Target, a DUF2489 domain-containing protein from Crocosphaera: MQNYNTPKQLNQIKSEIIETAKKMIENKIDLIEGCRRIDDLKYELDFRDQSLDTDDDFDDAFLTFKGVTSETDDIPIGEAMRNTWHPDSLARLDVKKEEYLAKVKNRILDDCRQIIDILL

Starting design, a 69-residue minibinder: DDFYERIKRELEKLAPLLPELIKLFVEVLIRQARTTDSIEVSDEYGALTQKMERVFKRYEAVVEALLEQ

The predicted pose of the binder on its target:
Amino acid sequence: MQNYNTPKQLNQIKSEIIETAKKMIENKIDLIEGCRRIDDLKYELDFRDQSLDTDDDFDDAFLTFKGVTSETDDIPIGEAMRNTWHPDSLARLDVKKEEYLAKVKNRILDDCRQIIDILL
Amino acid sequence: DDFYERIKRELEKLAPLLPELIKLFVEVLIRQARTTDSIEVSDEYGALTQKMERVFKRYEAVVEALLEQ
């Protein structure tokens, strides 16, 4: 089985996942932004890692981030993107965002802690 | 593996084309979102723009991975 990527590159992706999860726990990054970032990094990790020793538990630990990303893909995050929305839309979507996060925030943060433990 | 190498070659052919097209498409979507009178249409362009930028970021990551081997 051929591995086209060095262990250093895989470790860098894992470190970015850990750093993002820590920022989410520390309230230093928007939670939806963090979920999107972790989902993107997991995708990149899966693409680069050809090991098929299945670790369904590993993949399952990322399902919340994927689900949040999918459920919120119509919510603008970040100043540049938000500046392209009508103010009335931003007001409505900010309410939608807060209502959704109230339901899932503890799950997101628990999964952040779990991922850090798995990757360390 | 022949399959992986075929995908890599096709991505290398597309590498210079797709980023430019996606960038132009995103710029069009942003302009449409800002100029339409319909809030619902503006929201749809905005959401599509954000989704396209995420797809573009993943595309760049794949291209970078293939070029770094």

The target site is mostly helical. It includes an aromatic pair, Tyr43 and Phe47, among charged residues; a patch formed by Ile75, Pro76, Met81 and Trp85; and a loop carrying Tyr4 and Asn5. All structures and outcomes here are computed, with each swap judged from a predicted interface rather than an experiment.

## Round 1: Position 4

Q: What does Tyr4→Val do in the binder's first helix?

A: Computed binding stays about level. Neither version has a reliable placement on the target, so there are no contacts to compare. The starting design remains the parent, the best so far and the base for the next swap.

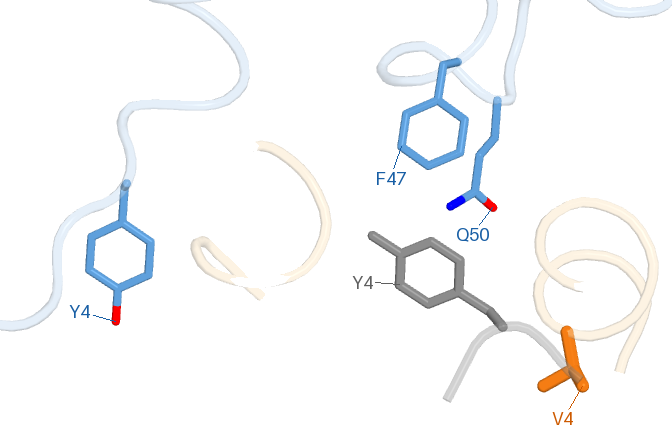
Binder Tyr4→Val, old side chain gray and new orange, with target Tyr4, Phe47 and Gln50 in blue. Each close-up shows one of several predicted models, with close polar atoms joined by dashes; a bond that most other predictions lack is treated as absent in the text.

## Round 2: Position 69

Q: How does Gln69→Tyr fare at the binder's tail?

A: Computed binding goes up. The binder now takes a defined position, with Tyr69 against target Tyr4, although that contact alone may not explain the gain. This design becomes the parent.

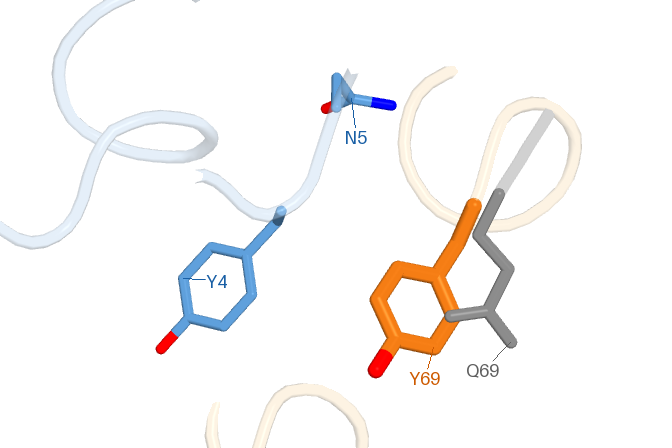
Gln69→Tyr with target Tyr4 and Asn5.

## Round 3: Position 51

Q: What follows from Lys51→Asn in the binder's second helix?

A: The swap is expected to hurt. Lys51 only grazes target Asp73, yet with asparagine the binder's placement becomes uncertain. Lost charge attraction or asparagine's weaker preference for helices could be responsible. Lys51 stays.

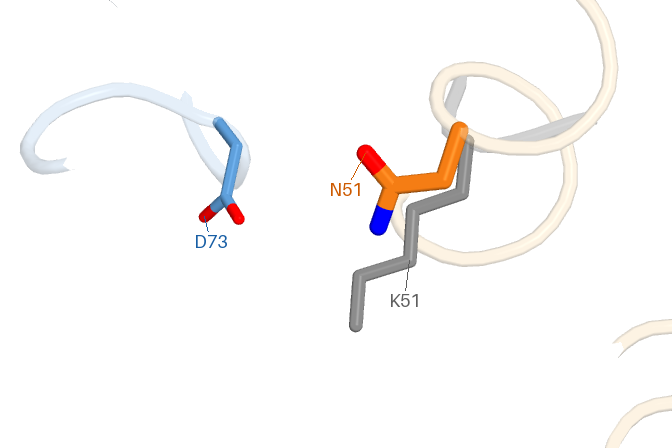
Lys51→Asn with target Asp73.

## Round 4: Position 46

Q: And Gly46→Asn, in the same helix?

A: This is expected to help, and it is kept. Glycine scarcely reaches target Met81 and Trp85. Asparagine rests against Thr84 and Trp85 and hydrogen-bonds to Thr84's backbone and side chain, plausibly anchoring the helix. Nearby, binder Gln50 trades a hydrogen bond to the target's Ile75 backbone for one to Trp85.

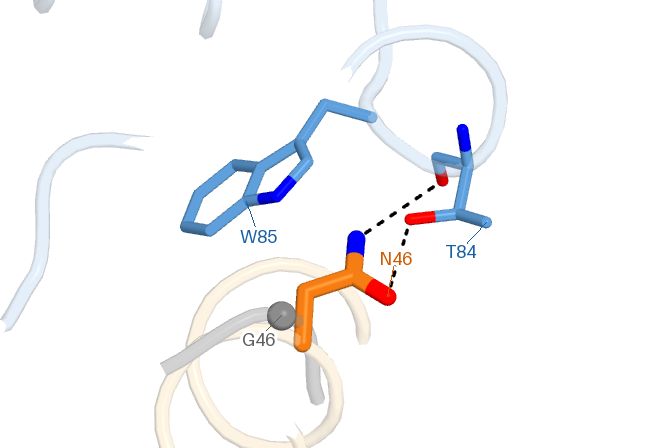
Gly46→Asn with target Thr84 and Trp85.

## Round 5: Position 69

Q: Does Tyr69→Met at the binder's tail matter?

A: Computed binding hardly moves. Methionine gives up the contact with target Tyr4 and finds no lasting partner, so that packing seems dispensable in this parent. Tyr69 remains.

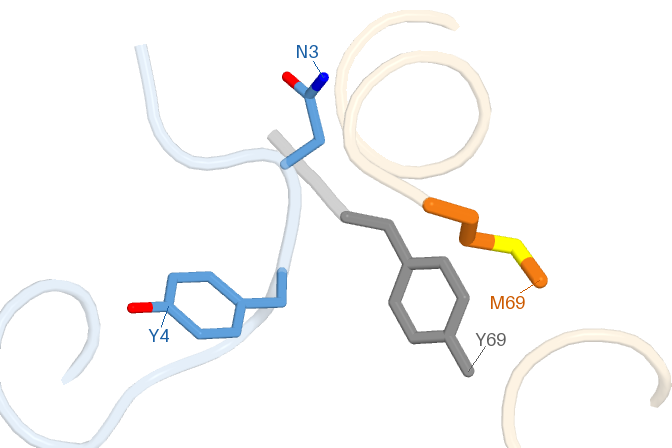
Tyr69→Met with target Asn3 and Tyr4.

## Round 6: Positions 10 and 62

Q: What happens with Glu10→Leu and Val62→Ala, one in each binder helix?

A: Computed binding goes down, and neither is kept. Leu10 touches target Phe47 and Gln50 but loses glutamate's hydrogen bond and packing with target Tyr43. Ala62 still meets Phe47, with a smaller side chain. Either swap could be responsible.

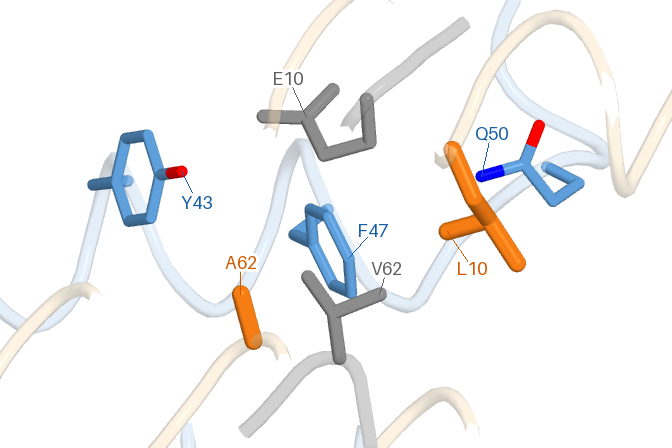
Glu10→Leu and Val62→Ala with target Tyr43, Phe47 and Gln50, the old binder overlaid on the new pose.

## Round 7: Position 43

Q: What is the effect of Asp43→Asn in the binder's second helix?

A: Computed binding falls sharply. Asparagine preserves the packing on target Trp85 and the hydrogen bond to Ser89, but loses the salt bridge to Arg92, suggesting that the charge matters. Binder Gln50 also lets go of Trp85. Asp43 stays.

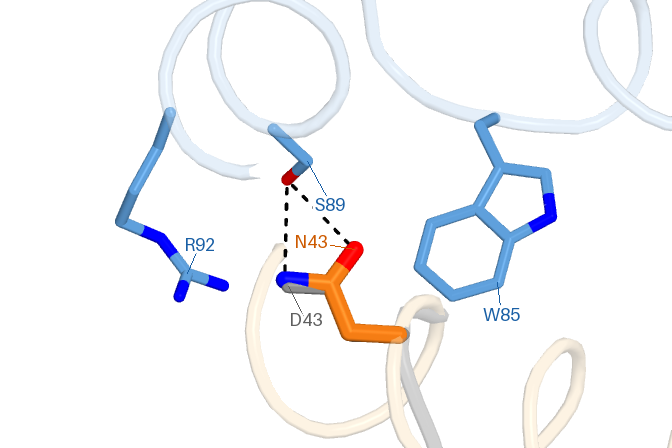
Asp43→Asn with target Trp85, Ser89 and Arg92.

## Round 8: Position 43

Q: How about a longer side chain, with Asp43→Gln?

A: It is expected to hurt badly, so the parent stands. Glutamine lies against target Trp85 and Ser89 but makes neither the Ser89 hydrogen bond nor the Arg92 salt bridge. Both neutral amides point to a need for negative charge.

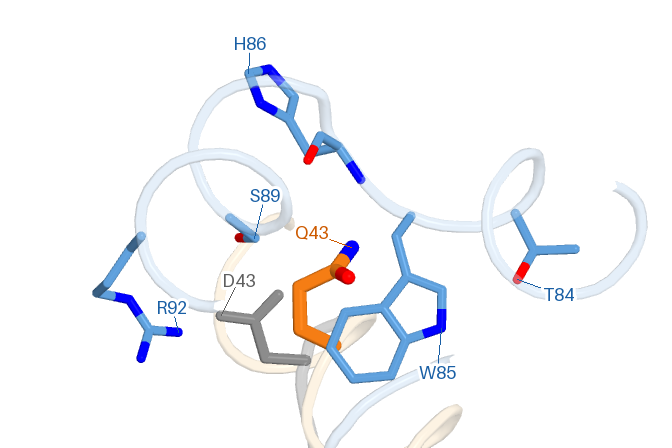
Asp43→Gln with target Trp85, Ser89 and Arg92.

## Round 9: Position 3

Q: What does Phe3→Leu do early in the binder's first helix?

A: Computed binding is essentially unchanged. Leucine contacts target Tyr4 as phenylalanine does, so the ring appears unnecessary. The swap is not adopted.

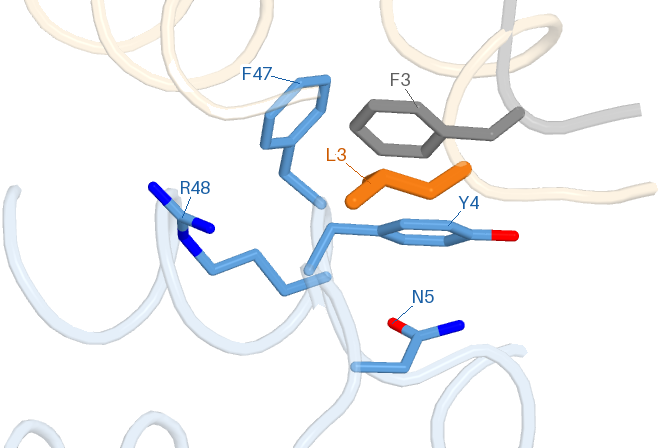
Phe3→Leu with target Tyr4, Asn5, Phe47 and Arg48.

## Round 10: Position 1

Q: And Asp1→Met, in the binder's opening loop?

A: Little difference in binding is predicted. Aspartate just brushes target Tyr4, while Met1 hydrogen-bonds to it through the binder's backbone. A bond at a flexible chain end may be worth little. Asp1 stays.

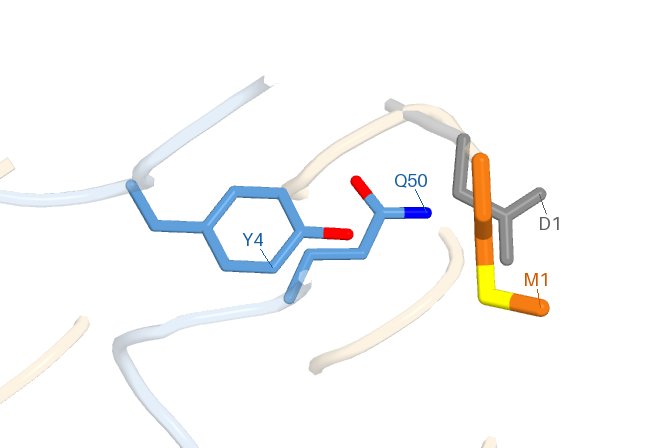
Asp1→Met with target Tyr4 and Gln50.

## Round 11: Positions 3 and 50

Q: How do Phe3→Asn in the binder's first helix and Gln50→Met in its second fare together?

A: Computed binding rises, and both enter the parent. Met50 gives up glutamine's hydrogen bonds to target Trp85 and the Asp73 backbone, but keeps the packing on Pro76, Met81 and Trp85 and adds Asp74 and Ile75. A flexible, nonpolar side chain plausibly suits this largely hydrophobic patch. Asn3 leaves target Tyr4 and only skims the surface. Neither swap is tested alone, so the credit belongs to the pair.

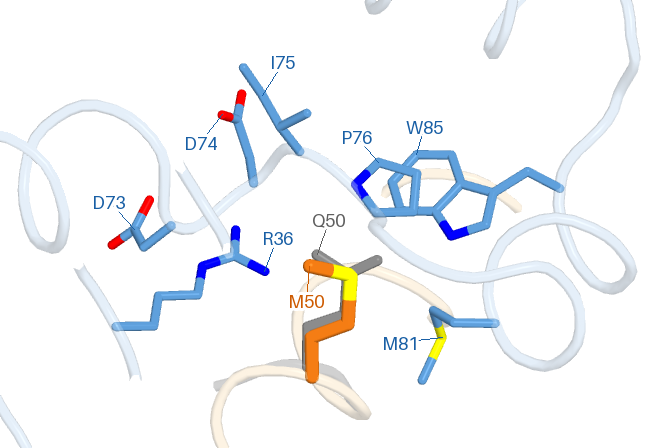
Gln50→Met with target Asp74, Ile75, Pro76, Met81 and Trp85.

## Round 12: Positions 19 and 26

Q: What comes of Pro19→Ala and Val26→Ala in the binder's first helix?

A: The pair is expected to help and is carried forward. Neither position holds a target contact before or after, so contacts do not explain the gain. Alanine favors helices more than proline or valine does, and may steady the fold.

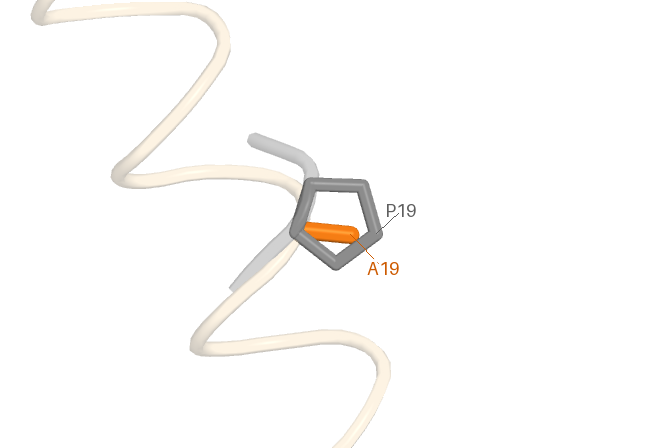
Pro19→Ala, with no target residue near enough to draw.

## Round 13: Position 62

Q: What does Val62→Leu do in the binder's second helix?

A: It lowers computed binding. Both side chains sit against target Tyr43 and Phe47, but with leucine, binder Arg6 loses its links to target Gln50, Asp53 and the Phe47 backbone. The extra bulk may shift how the helices sit. Val62 stays.

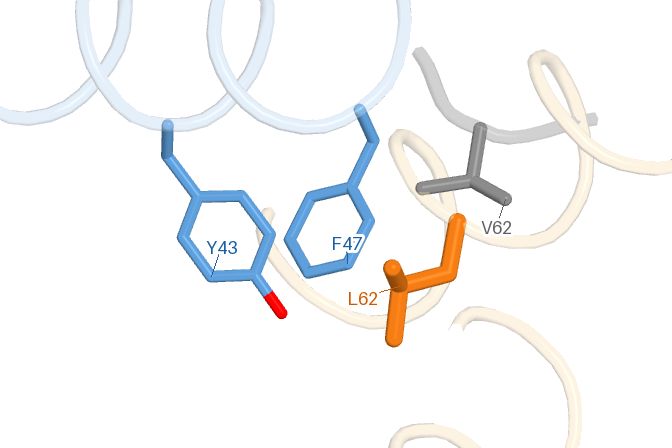
Val62→Leu with target Tyr43 and Phe47.

## Round 14: Position 69

Q: How does the binder's tail respond to Tyr69→Val?

A: Computed binding drops, so tyrosine stays. Valine still touches target Tyr4 but lacks the hydrogen bond to Asn5 that tyrosine makes in this parent. Binder Ile7 also loses target Phe47. Since methionine is tolerated in an earlier parent, the cost may depend on valine's shape or on the surrounding sequence.

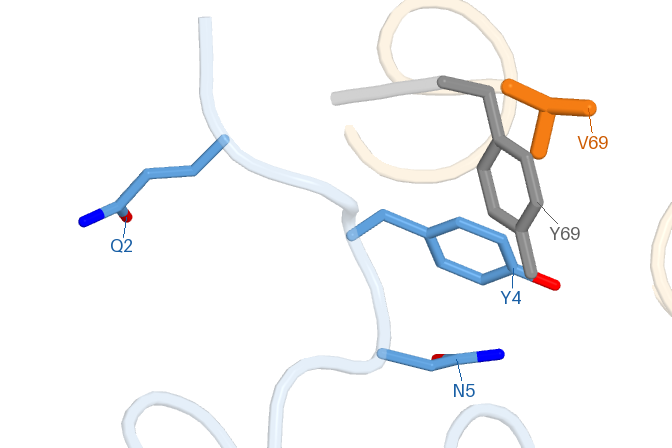
Tyr69→Val with target Gln2, Tyr4 and Asn5.

## Round 15: Positions 43 and 46

Q: What about Asp43→Glu with Asn46→Phe in the binder's second helix?

A: Computed binding goes down steeply, and both are dropped. Glu43 retains the bonds to target Ser89 and Arg92 but leaves Trp85. Phe46 covers target Thr84 and Trp85 without asparagine's hydrogen bonds. Keeping the charge is apparently not enough, though the two swaps' effects cannot be separated.

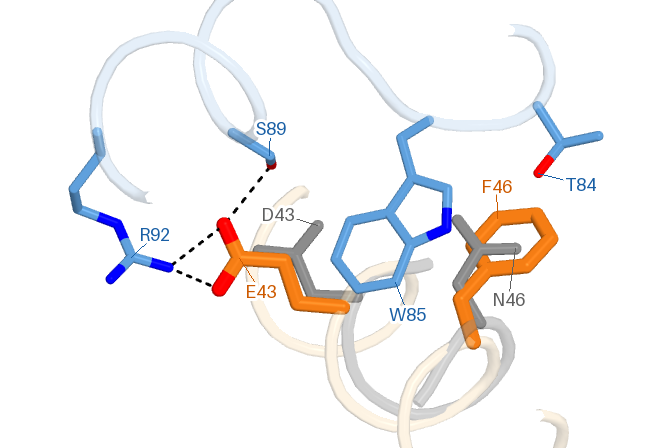
Asp43→Glu and Asn46→Phe with target Thr84, Trp85, Ser89 and Arg92.

## Round 16: Positions 6 and 57

Q: What results from Arg6→Lys in the binder's first helix and Lys57→Arg in its second?

A: Together they are expected to hurt, and the parent stands. Lys6 keeps the bonds to target Asp53 and the Asp46 backbone, but loses the Phe47 backbone hydrogen bond and Gln50 contact. Arg57 preserves the salt bridge to target Asp40 and avoids the like charge of Arg37. Arginine's broader hydrogen bonding at position 6 may matter, but the pair does not isolate it.

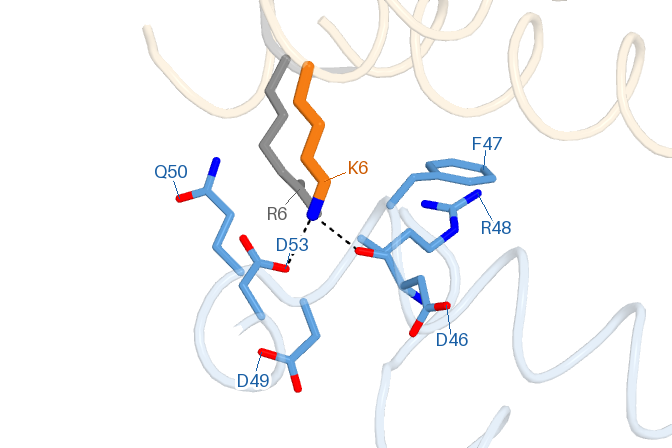
Arg6→Lys with target Asp46, Phe47, Gln50 and Asp53.

## What the target wants

The best design, from round 12: DDNYERIKRELEKLAPLLAELIKLFAEVLIRQARTTDSIEVSDEYNALTMKMERVFKRYEAVVEALLEY

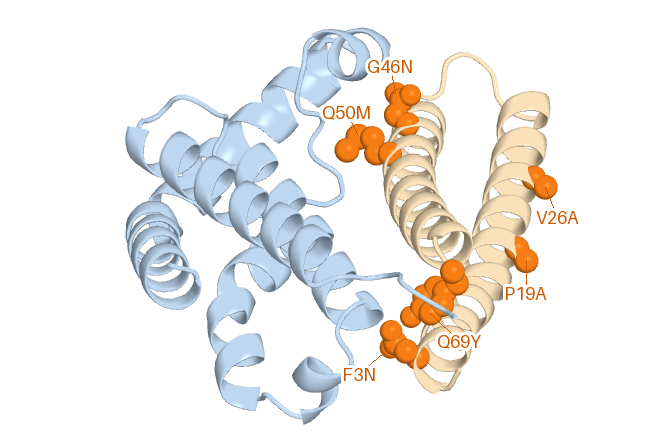
The final complex, target pale blue and binder pale orange, with side chains changed from the start as orange spheres.

With Phe3→Asn, Pro19→Ala, Val26→Ala, Gly46→Asn, Gln50→Met and Gln69→Tyr, its computed binding is far above the start, and its interface is confidently predicted.

Around target Trp85, the predictions favor a short acid at binder position 43 for Ser89 and Arg92, and a hydrogen-bonding amide at 46 for Thr84. Paired swaps also support a flexible hydrophobic side chain at 50 and helix-friendly alanines at 19 and 26.

Around target Tyr43 and Phe47, they favor keeping binder Arg6 and Glu10 for hydrogen bonds and compact Val62 for packing. Binder Lys57 and Arg58 pair with target Asp40, while Tyr69 meets the target's Tyr4 and Asn5.

The predictions argue against neutral amides at binder position 43 above all, and against combining Glu43 with Phe46. Asn51, Leu62 and Val69 are also disfavored.